# Shaping a nanobody against a CoA-binding domain

The target was a CoA-binding domain-containing protein, possibly one domain of a longer chain.

Target sequence: MPIIEKDEDIKKILKESKNVAVVGISTNPSKPSYFVSEVVKNYGFNIYFVNPKYAGQEILGRPVYKSLLDILVDIDIVDVFRRPADVKFTAEEAKKKGFKTFWFQPGTVNEEVVKELDKEGYNVIVGKCMKVECQKLL

Starting nanobody: QVQLQESGGGLVQAGGSLRLSCAVSGITFSLLALYWYRQAPGKQRELVAIIFEGDFTQYADSAKGRFTISRDNTKNTVYLQMDNLKPEDTAVYYCNAFRSRASYWGQGTQVTVSS

Backbone model:
């Protein structure tokens, strides 16, 4: 499937997904990675936090992994909270791990990476807040 | 200087048990994420088990129900208890410690499971 824009398609992805990897989690409750994940956690997703800076710690009652490759379950959604310049490394690691949907949060969009993932057949959601989409569609 | 020293490997018959130990020095142990990896001949290194700062654990499917990771913060040691061993568990087992973007590795210990 190409870039996913229609509400019905986003809703289907949200309903069919269980395991969400959140890349770029912060310890700071004022950061989007924290407060978005706080809300998303309450929709029944299994949240896997990734950030080498905070790896080994617990954030929002969940452990923090150093890498996507350390997550020992299948990942449905890779939810990205990284600068556009850094997202390419996240996408490369995600492809090695395996995933279904790559979700670019607002402010994280790298158009080259979007095109690459779309061309390779991954589901891609661009510039949307997963909190807002959950609240709207679920 | 951070040092990781594995021990407890060896030769064991299928169905048997081994306990691997990894002693860590030169860093505050209680703050580490601690990992066991293994590498069989001709294969890529694979993650077996993780224990996090808060003692949350995670296991690879191949290890679930047979292996137990644990830590003793008073001895600065992480363990891997391996029960019901199978020939496919034969590998070099590596201890890894991680904190704040820094990764530290032991030299590895050989585990050989005979049929």

The site comprised target strand residues G56 to E58 and R62 to Y65, loop residues P52, K53, A55, G61, K66 and L72, and helical D70. Numbering runs sequentially along each chain, not by an antibody scheme.

All structures and binding changes were computed, not measured at the bench. Each trial was compared with the template, the best design up to that point.

## CDR2 and the surface around target Y65

Trial 1, F52V, replaced a binder ring that rested on target P63 and Y65. The modelled interaction became much weaker. No reliable binding arrangement emerged, perhaps because short, branched valine fitted this surface poorly.

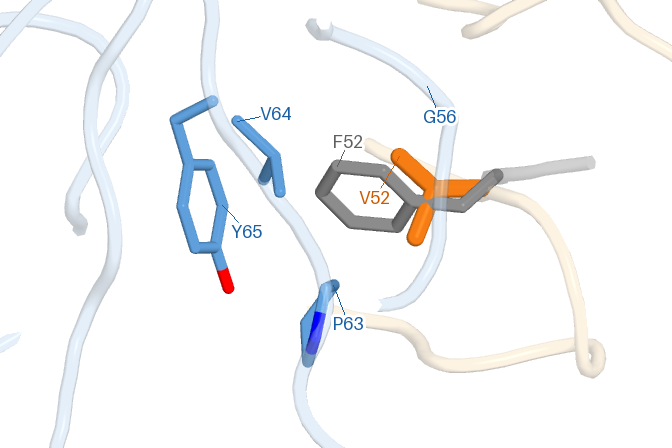
F52V beside target P63 and Y65, with the old side chain gray, the new one orange and target residues blue. The close-ups each come from a single predicted structure, whose polar contacts are dashed; the text goes by what most predictions agree on, which may be fewer bonds.

Trial 2 exchanged the same ring through F52M. The prediction was essentially level, and the template stayed. Methionine lay against target G56, V64 and Y65, suggesting that a flexible nonpolar chain could stand in for phenylalanine.

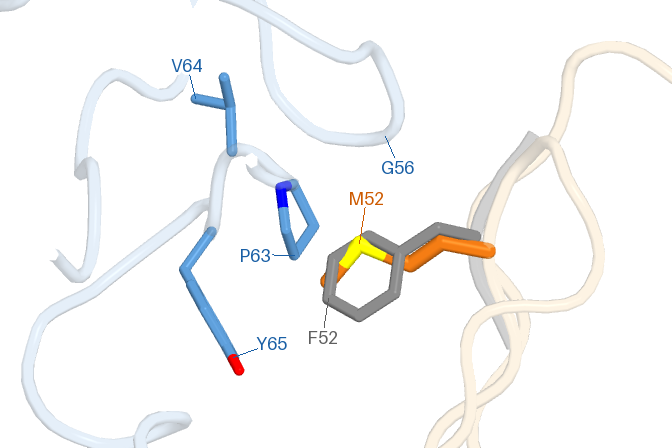
F52M with target G56, P63, V64 and Y65.

Trial 3, Y35F/I50V, altered the binder's CDR1 tyrosine against target K66 and its isoleucine against target Y65 and D70. The pair came out far behind in the prediction. The complex was too uncertain to interpret, and either the lost hydroxyl or the lost methyl group could have been responsible.

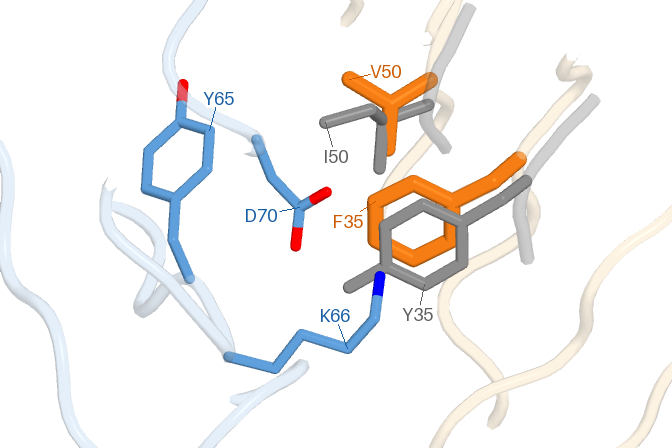
Y35F/I50V with target Y65, K66 and D70.

## CDR3 and the middle of CDR2

Trial 4, R101E, reversed a charge in the binder's CDR3, where arginine touched target P52 and K53 and formed a backbone hydrogen bond with P52. Predicted binding hardly moved. Glutamate kept both contacts without the bond, so charge seemed to matter little here.

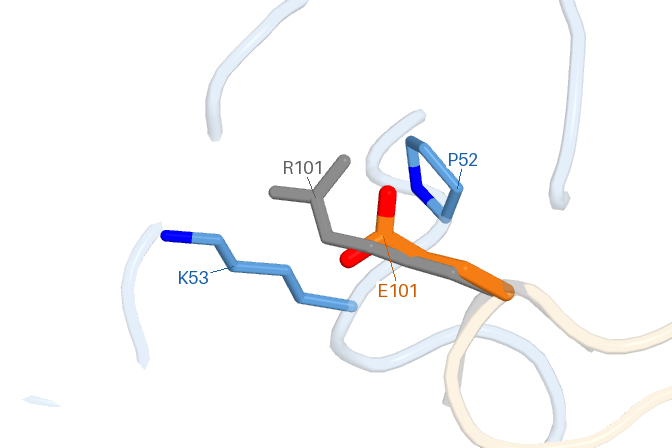
R101E with target P52 and K53.

Trial 5, F52H/N96I, changed the binder's ring on target P63 and Y65 along with an asparagine that grazed target K66. The modelled interaction weakened sharply. No dependable placement was found. Polar histidine may have suited the surface poorly, but the two swaps could not be separated.

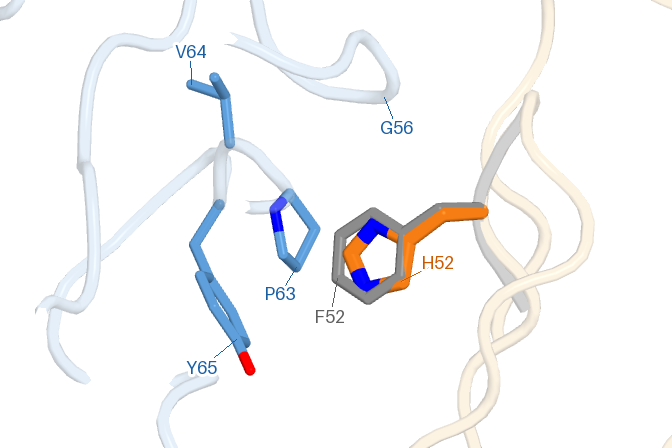
F52H, laid onto the earlier design's pose, with target P63 and Y65.

Trial 6 changed the same two binder residues by F52G/N96L. This pair came out about even in the prediction and was not kept. Glycine only brushed target G56, and leucine brushed target K66. Binder Q58 gained a hydrogen bond to the target's D70 backbone, while binder R101 lost its bond to target P52 and its contact with K53. A small rearrangement may have compensated for the missing ring, so size alone could not explain position 52.

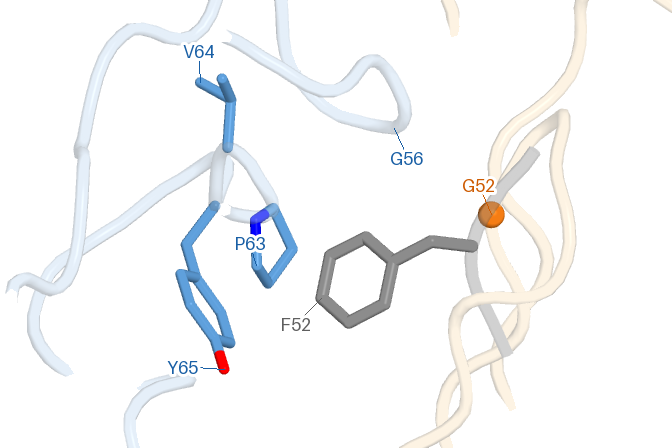
F52G with target G56, P63, V64 and Y65.

Trial 7, N96K, changed only the binder asparagine at the edge of target K66. The design fell far behind in the prediction. It had no convincing docked position, possibly because the new lysine and the target's lysine repelled each other.

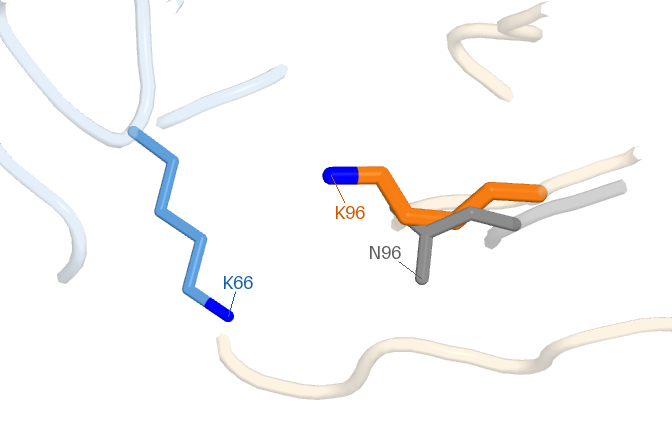
N96K with target K66.

Trial 8, F52Y, added a hydroxyl to the binder's ring over target P63 and Y65. The modelled interaction was again much weaker. With no trustworthy structure the cause was unclear, though the hydroxyl may have lacked room or a partner.

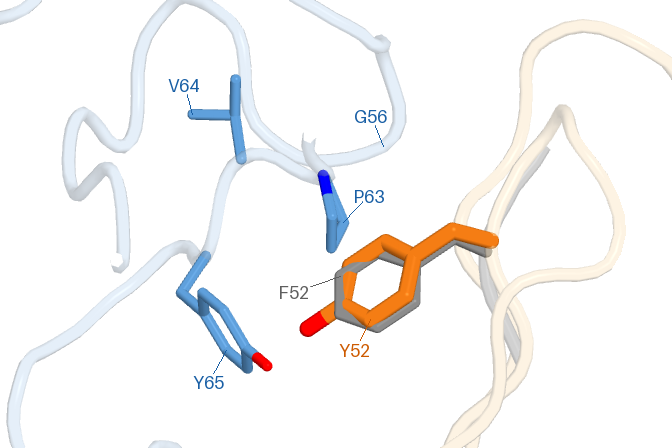
F52Y with target G56, P63, V64 and Y65.

## The flanks of CDR2 and the tip of CDR3

Trial 9, F56R, replaced another binder ring, which leaned on target P63. Modelled strength was about unchanged. Arginine retained that contact, formed a salt bridge with target E58 and hydrogen-bonded to the target's G61 backbone, while binder I50 lost touch with target D70. Polar contacts often have to pay for displaced water, which may explain the lack of gain.

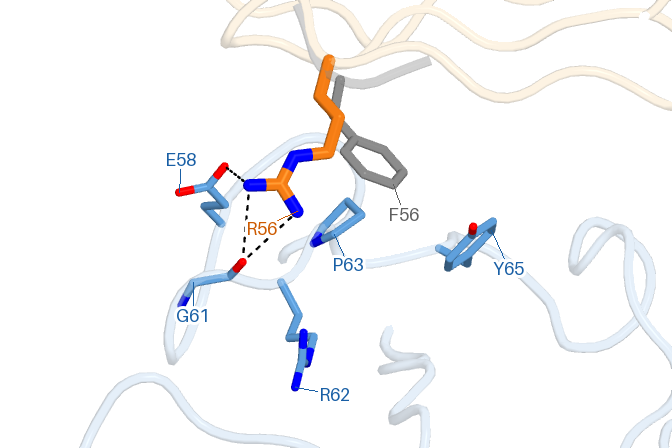
F56R with target E58, G61 and P63.

Trial 10, I50K, put a charge where the binder's isoleucine met target Y65 and D70. Predicted binding dropped steeply. No credible complex formed despite the nearby aspartate, suggesting that the position needed nonpolar packing more than an opposite charge.

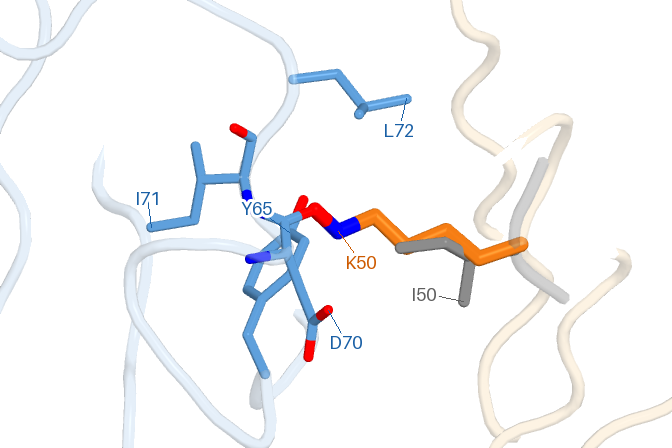
I50K with target Y65, D70 and L72.

Trial 11, F56N, returned to the binder's ring on target P63. The variant came out neither ahead nor behind in the prediction. Asparagine gave up P63 and hydrogen-bonded to target E58, apparently an even trade.

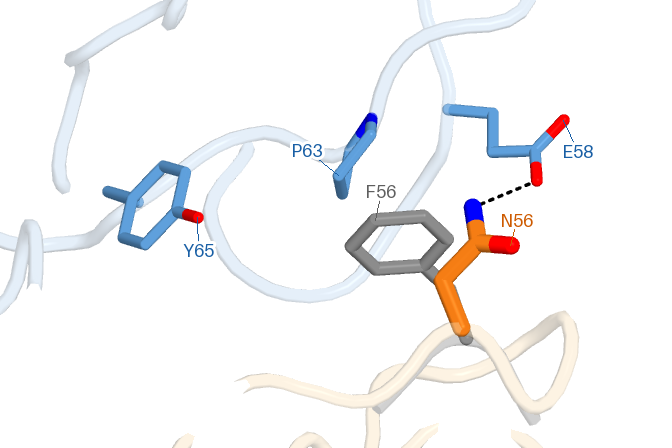
F56N with target E58, P63 and Y65.

Trial 12, S100D/R101S, changed a binder serine that skimmed target P52 and K53 and the arginine that lay against both. The modelled interaction held steady. Aspartate remained peripheral, and the new serine kept only the backbone bond to target P52, again implying that these side chains contributed little.

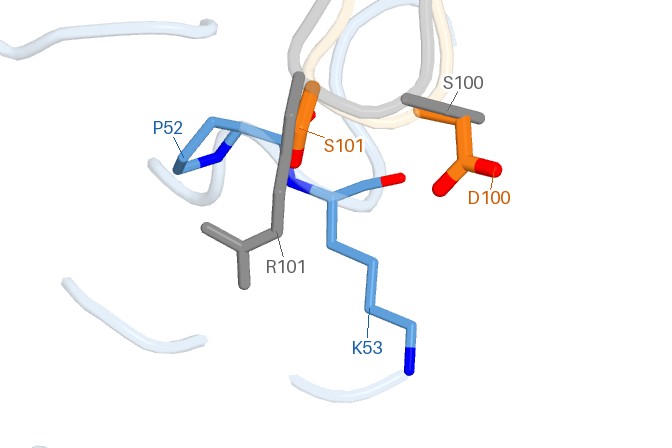
S100D/R101S with target P52 and K53.

Trial 13, Q58D, shortened a binder glutamine that rested against target Y65 and hydrogen-bonded to it. The modelled interaction grew stronger, and this design became the template. Aspartate kept the bond and now touched target L72, while binder I50 lost contact with target D70. A charged, less flexible acceptor may have held the tyrosine better, though the contacts did not establish this.

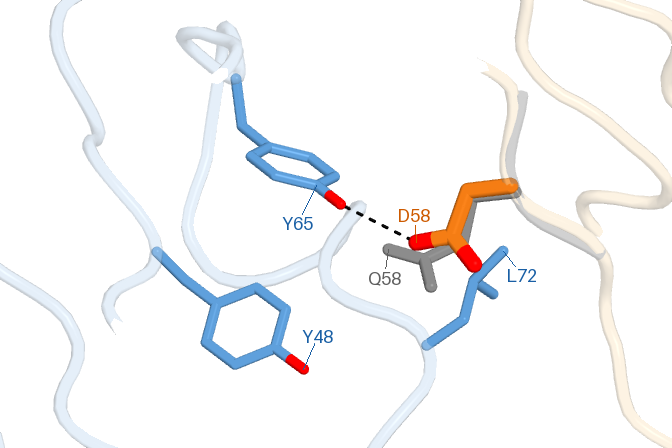
Q58D with target Y48, Y65 and L72.

## The three CDRs from target P52 to L72

Trial 14, F98Y, added a hydroxyl to the binder's CDR3 ring against target P52, A55 and K66. It came out ahead in the prediction and joined Q58D in the template. Tyrosine kept all three contacts and hydrogen-bonded to the target's P52 backbone. The ring was probably already placed to deliver a donor to that carbonyl.

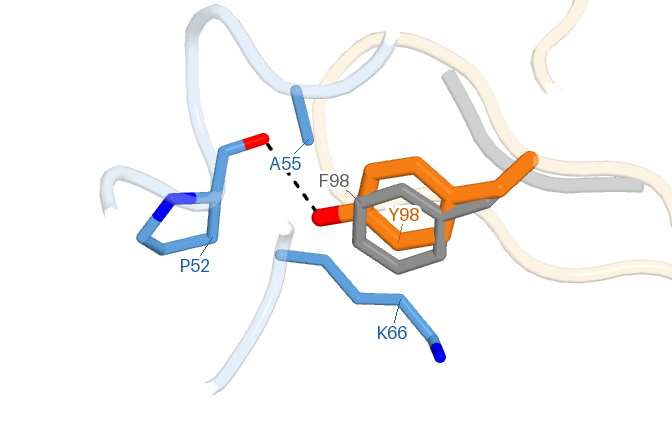
F98Y with target P52, A55 and K66.

Trial 15 was I50L/F56L. In the template, binder I50 touched target Y65 and L72, and binder F56 covered target E58, G61 and P63. The modelled interaction weakened greatly. The leucine at 50 lost target L72, and the one at 56 lost target G61. Position 56 had tolerated other swaps, making 50 the likelier cause, although this trial could not separate them.

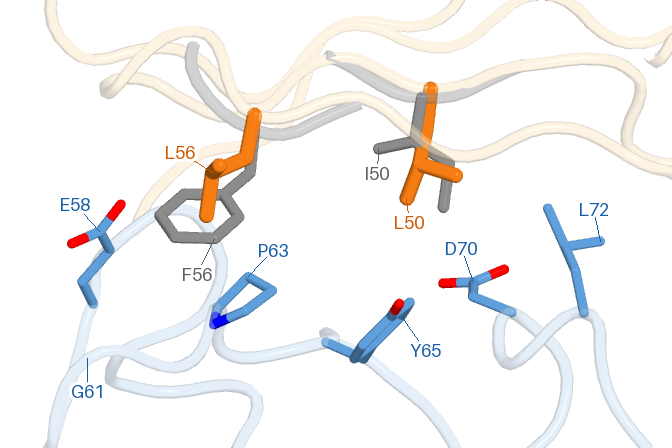
I50L/F56L with target E58, G61, P63, Y65 and L72.

Trial 16 tried F52V in this template, where the binder's ring spanned target G56, P63, V64 and Y65. It finished far behind in the prediction. As before, no reliable arrangement emerged, so the adopted swaps had evidently not made valine acceptable.

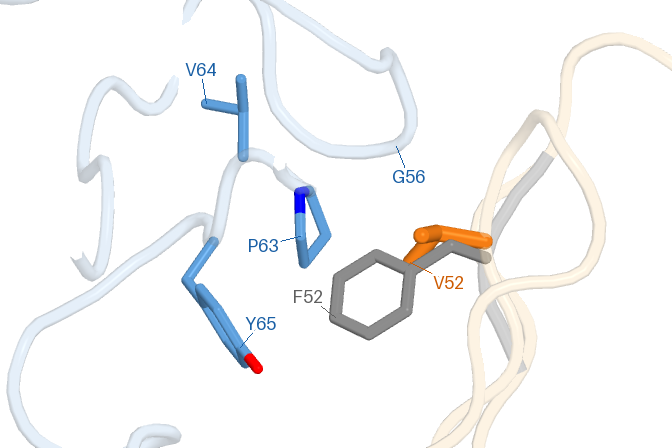
F52V with target G56, P63, V64 and Y65.

Trial 17, I50V, trimmed the binder's isoleucine against target Y65 and L72. Predicted binding was much weaker. Valine made no consistent target contact and was probably too short. This swap alone might therefore have accounted for trial 3, leaving the effect of Y35F unknown.

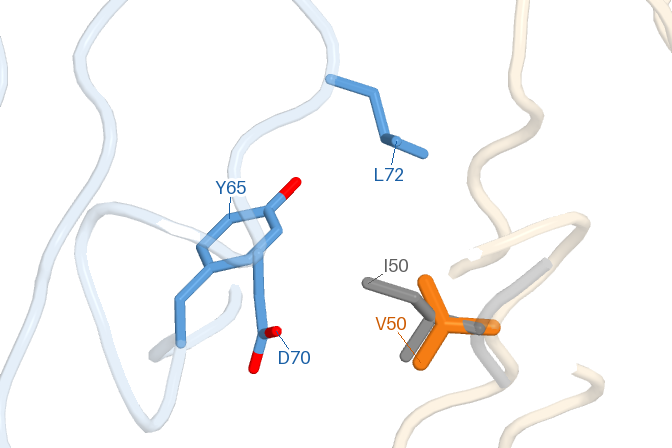
I50V with target Y65, D70 and L72.

Trial 18 was A33L/E53T. Binder A33 just reached target G56, while binder E53 shared a backbone hydrogen bond with G56 and lay against target Q57. The modelled interaction strengthened, and both swaps entered the template. Leucine covered target A55 and G56. Threonine kept the backbone bond, added a second bond to the G56 backbone and nestled against that residue. Binder Y35 gained packing and a hydrogen bond with target D70, while binder R101 lost target K53. A closer fit around the glycine plausibly helped, but neither swap was tested alone.

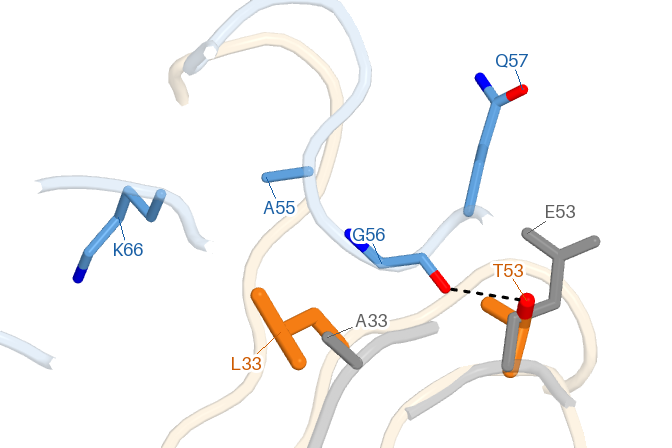
A33L/E53T with target A55, G56 and Q57.

## What the target wants from a binder

The best design carried A33L/E53T/Q58D/F98Y. It came out far ahead of the starting nanobody in the prediction, with a confidently modelled interface.

Final nanobody: QVQLQESGGGLVQAGGSLRLSCAVSGITFSLLLLYWYRQAPGKQRELVAIIFTGDFTDYADSAKGRFTISRDNTKNTVYLQMDNLKPEDTAVYYCNAYRSRASYWGQGTQVTVSS

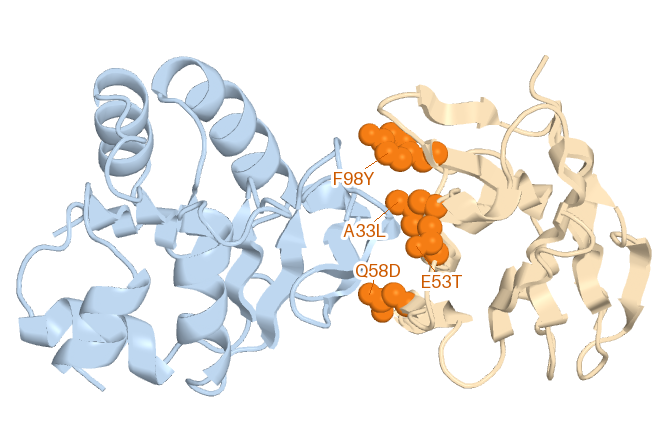
The final complex, with the target pale blue, the binder pale orange and side chains that differ from the start as orange spheres.

The predictions favored a nonpolar core over target P63, Y65 and L72, built from binder I50 and F52. Every design that replaced I50 fell far behind. Position 52 accepted methionine, and glycine alongside N96L, but neither improved on phenylalanine.

Around that core, the predictions favored well-placed hydrogen bonds: binder D58 to target Y65, and binder Y98 to the target's P52 backbone. They also favored binder L33 and T53 as a pair around target A55 and G56. Binder Y35 and L47 contacted target D70, though their individual contributions were not isolated. Binder position 56 accepted arginine or asparagine without gain, and positions 100 and 101 tolerated changes of charge.

The swaps to avoid, by these predictions, were valine, lysine and probably leucine at binder position 50, valine, tyrosine and possibly histidine at 52, and lysine at 96, next to the target's own K66.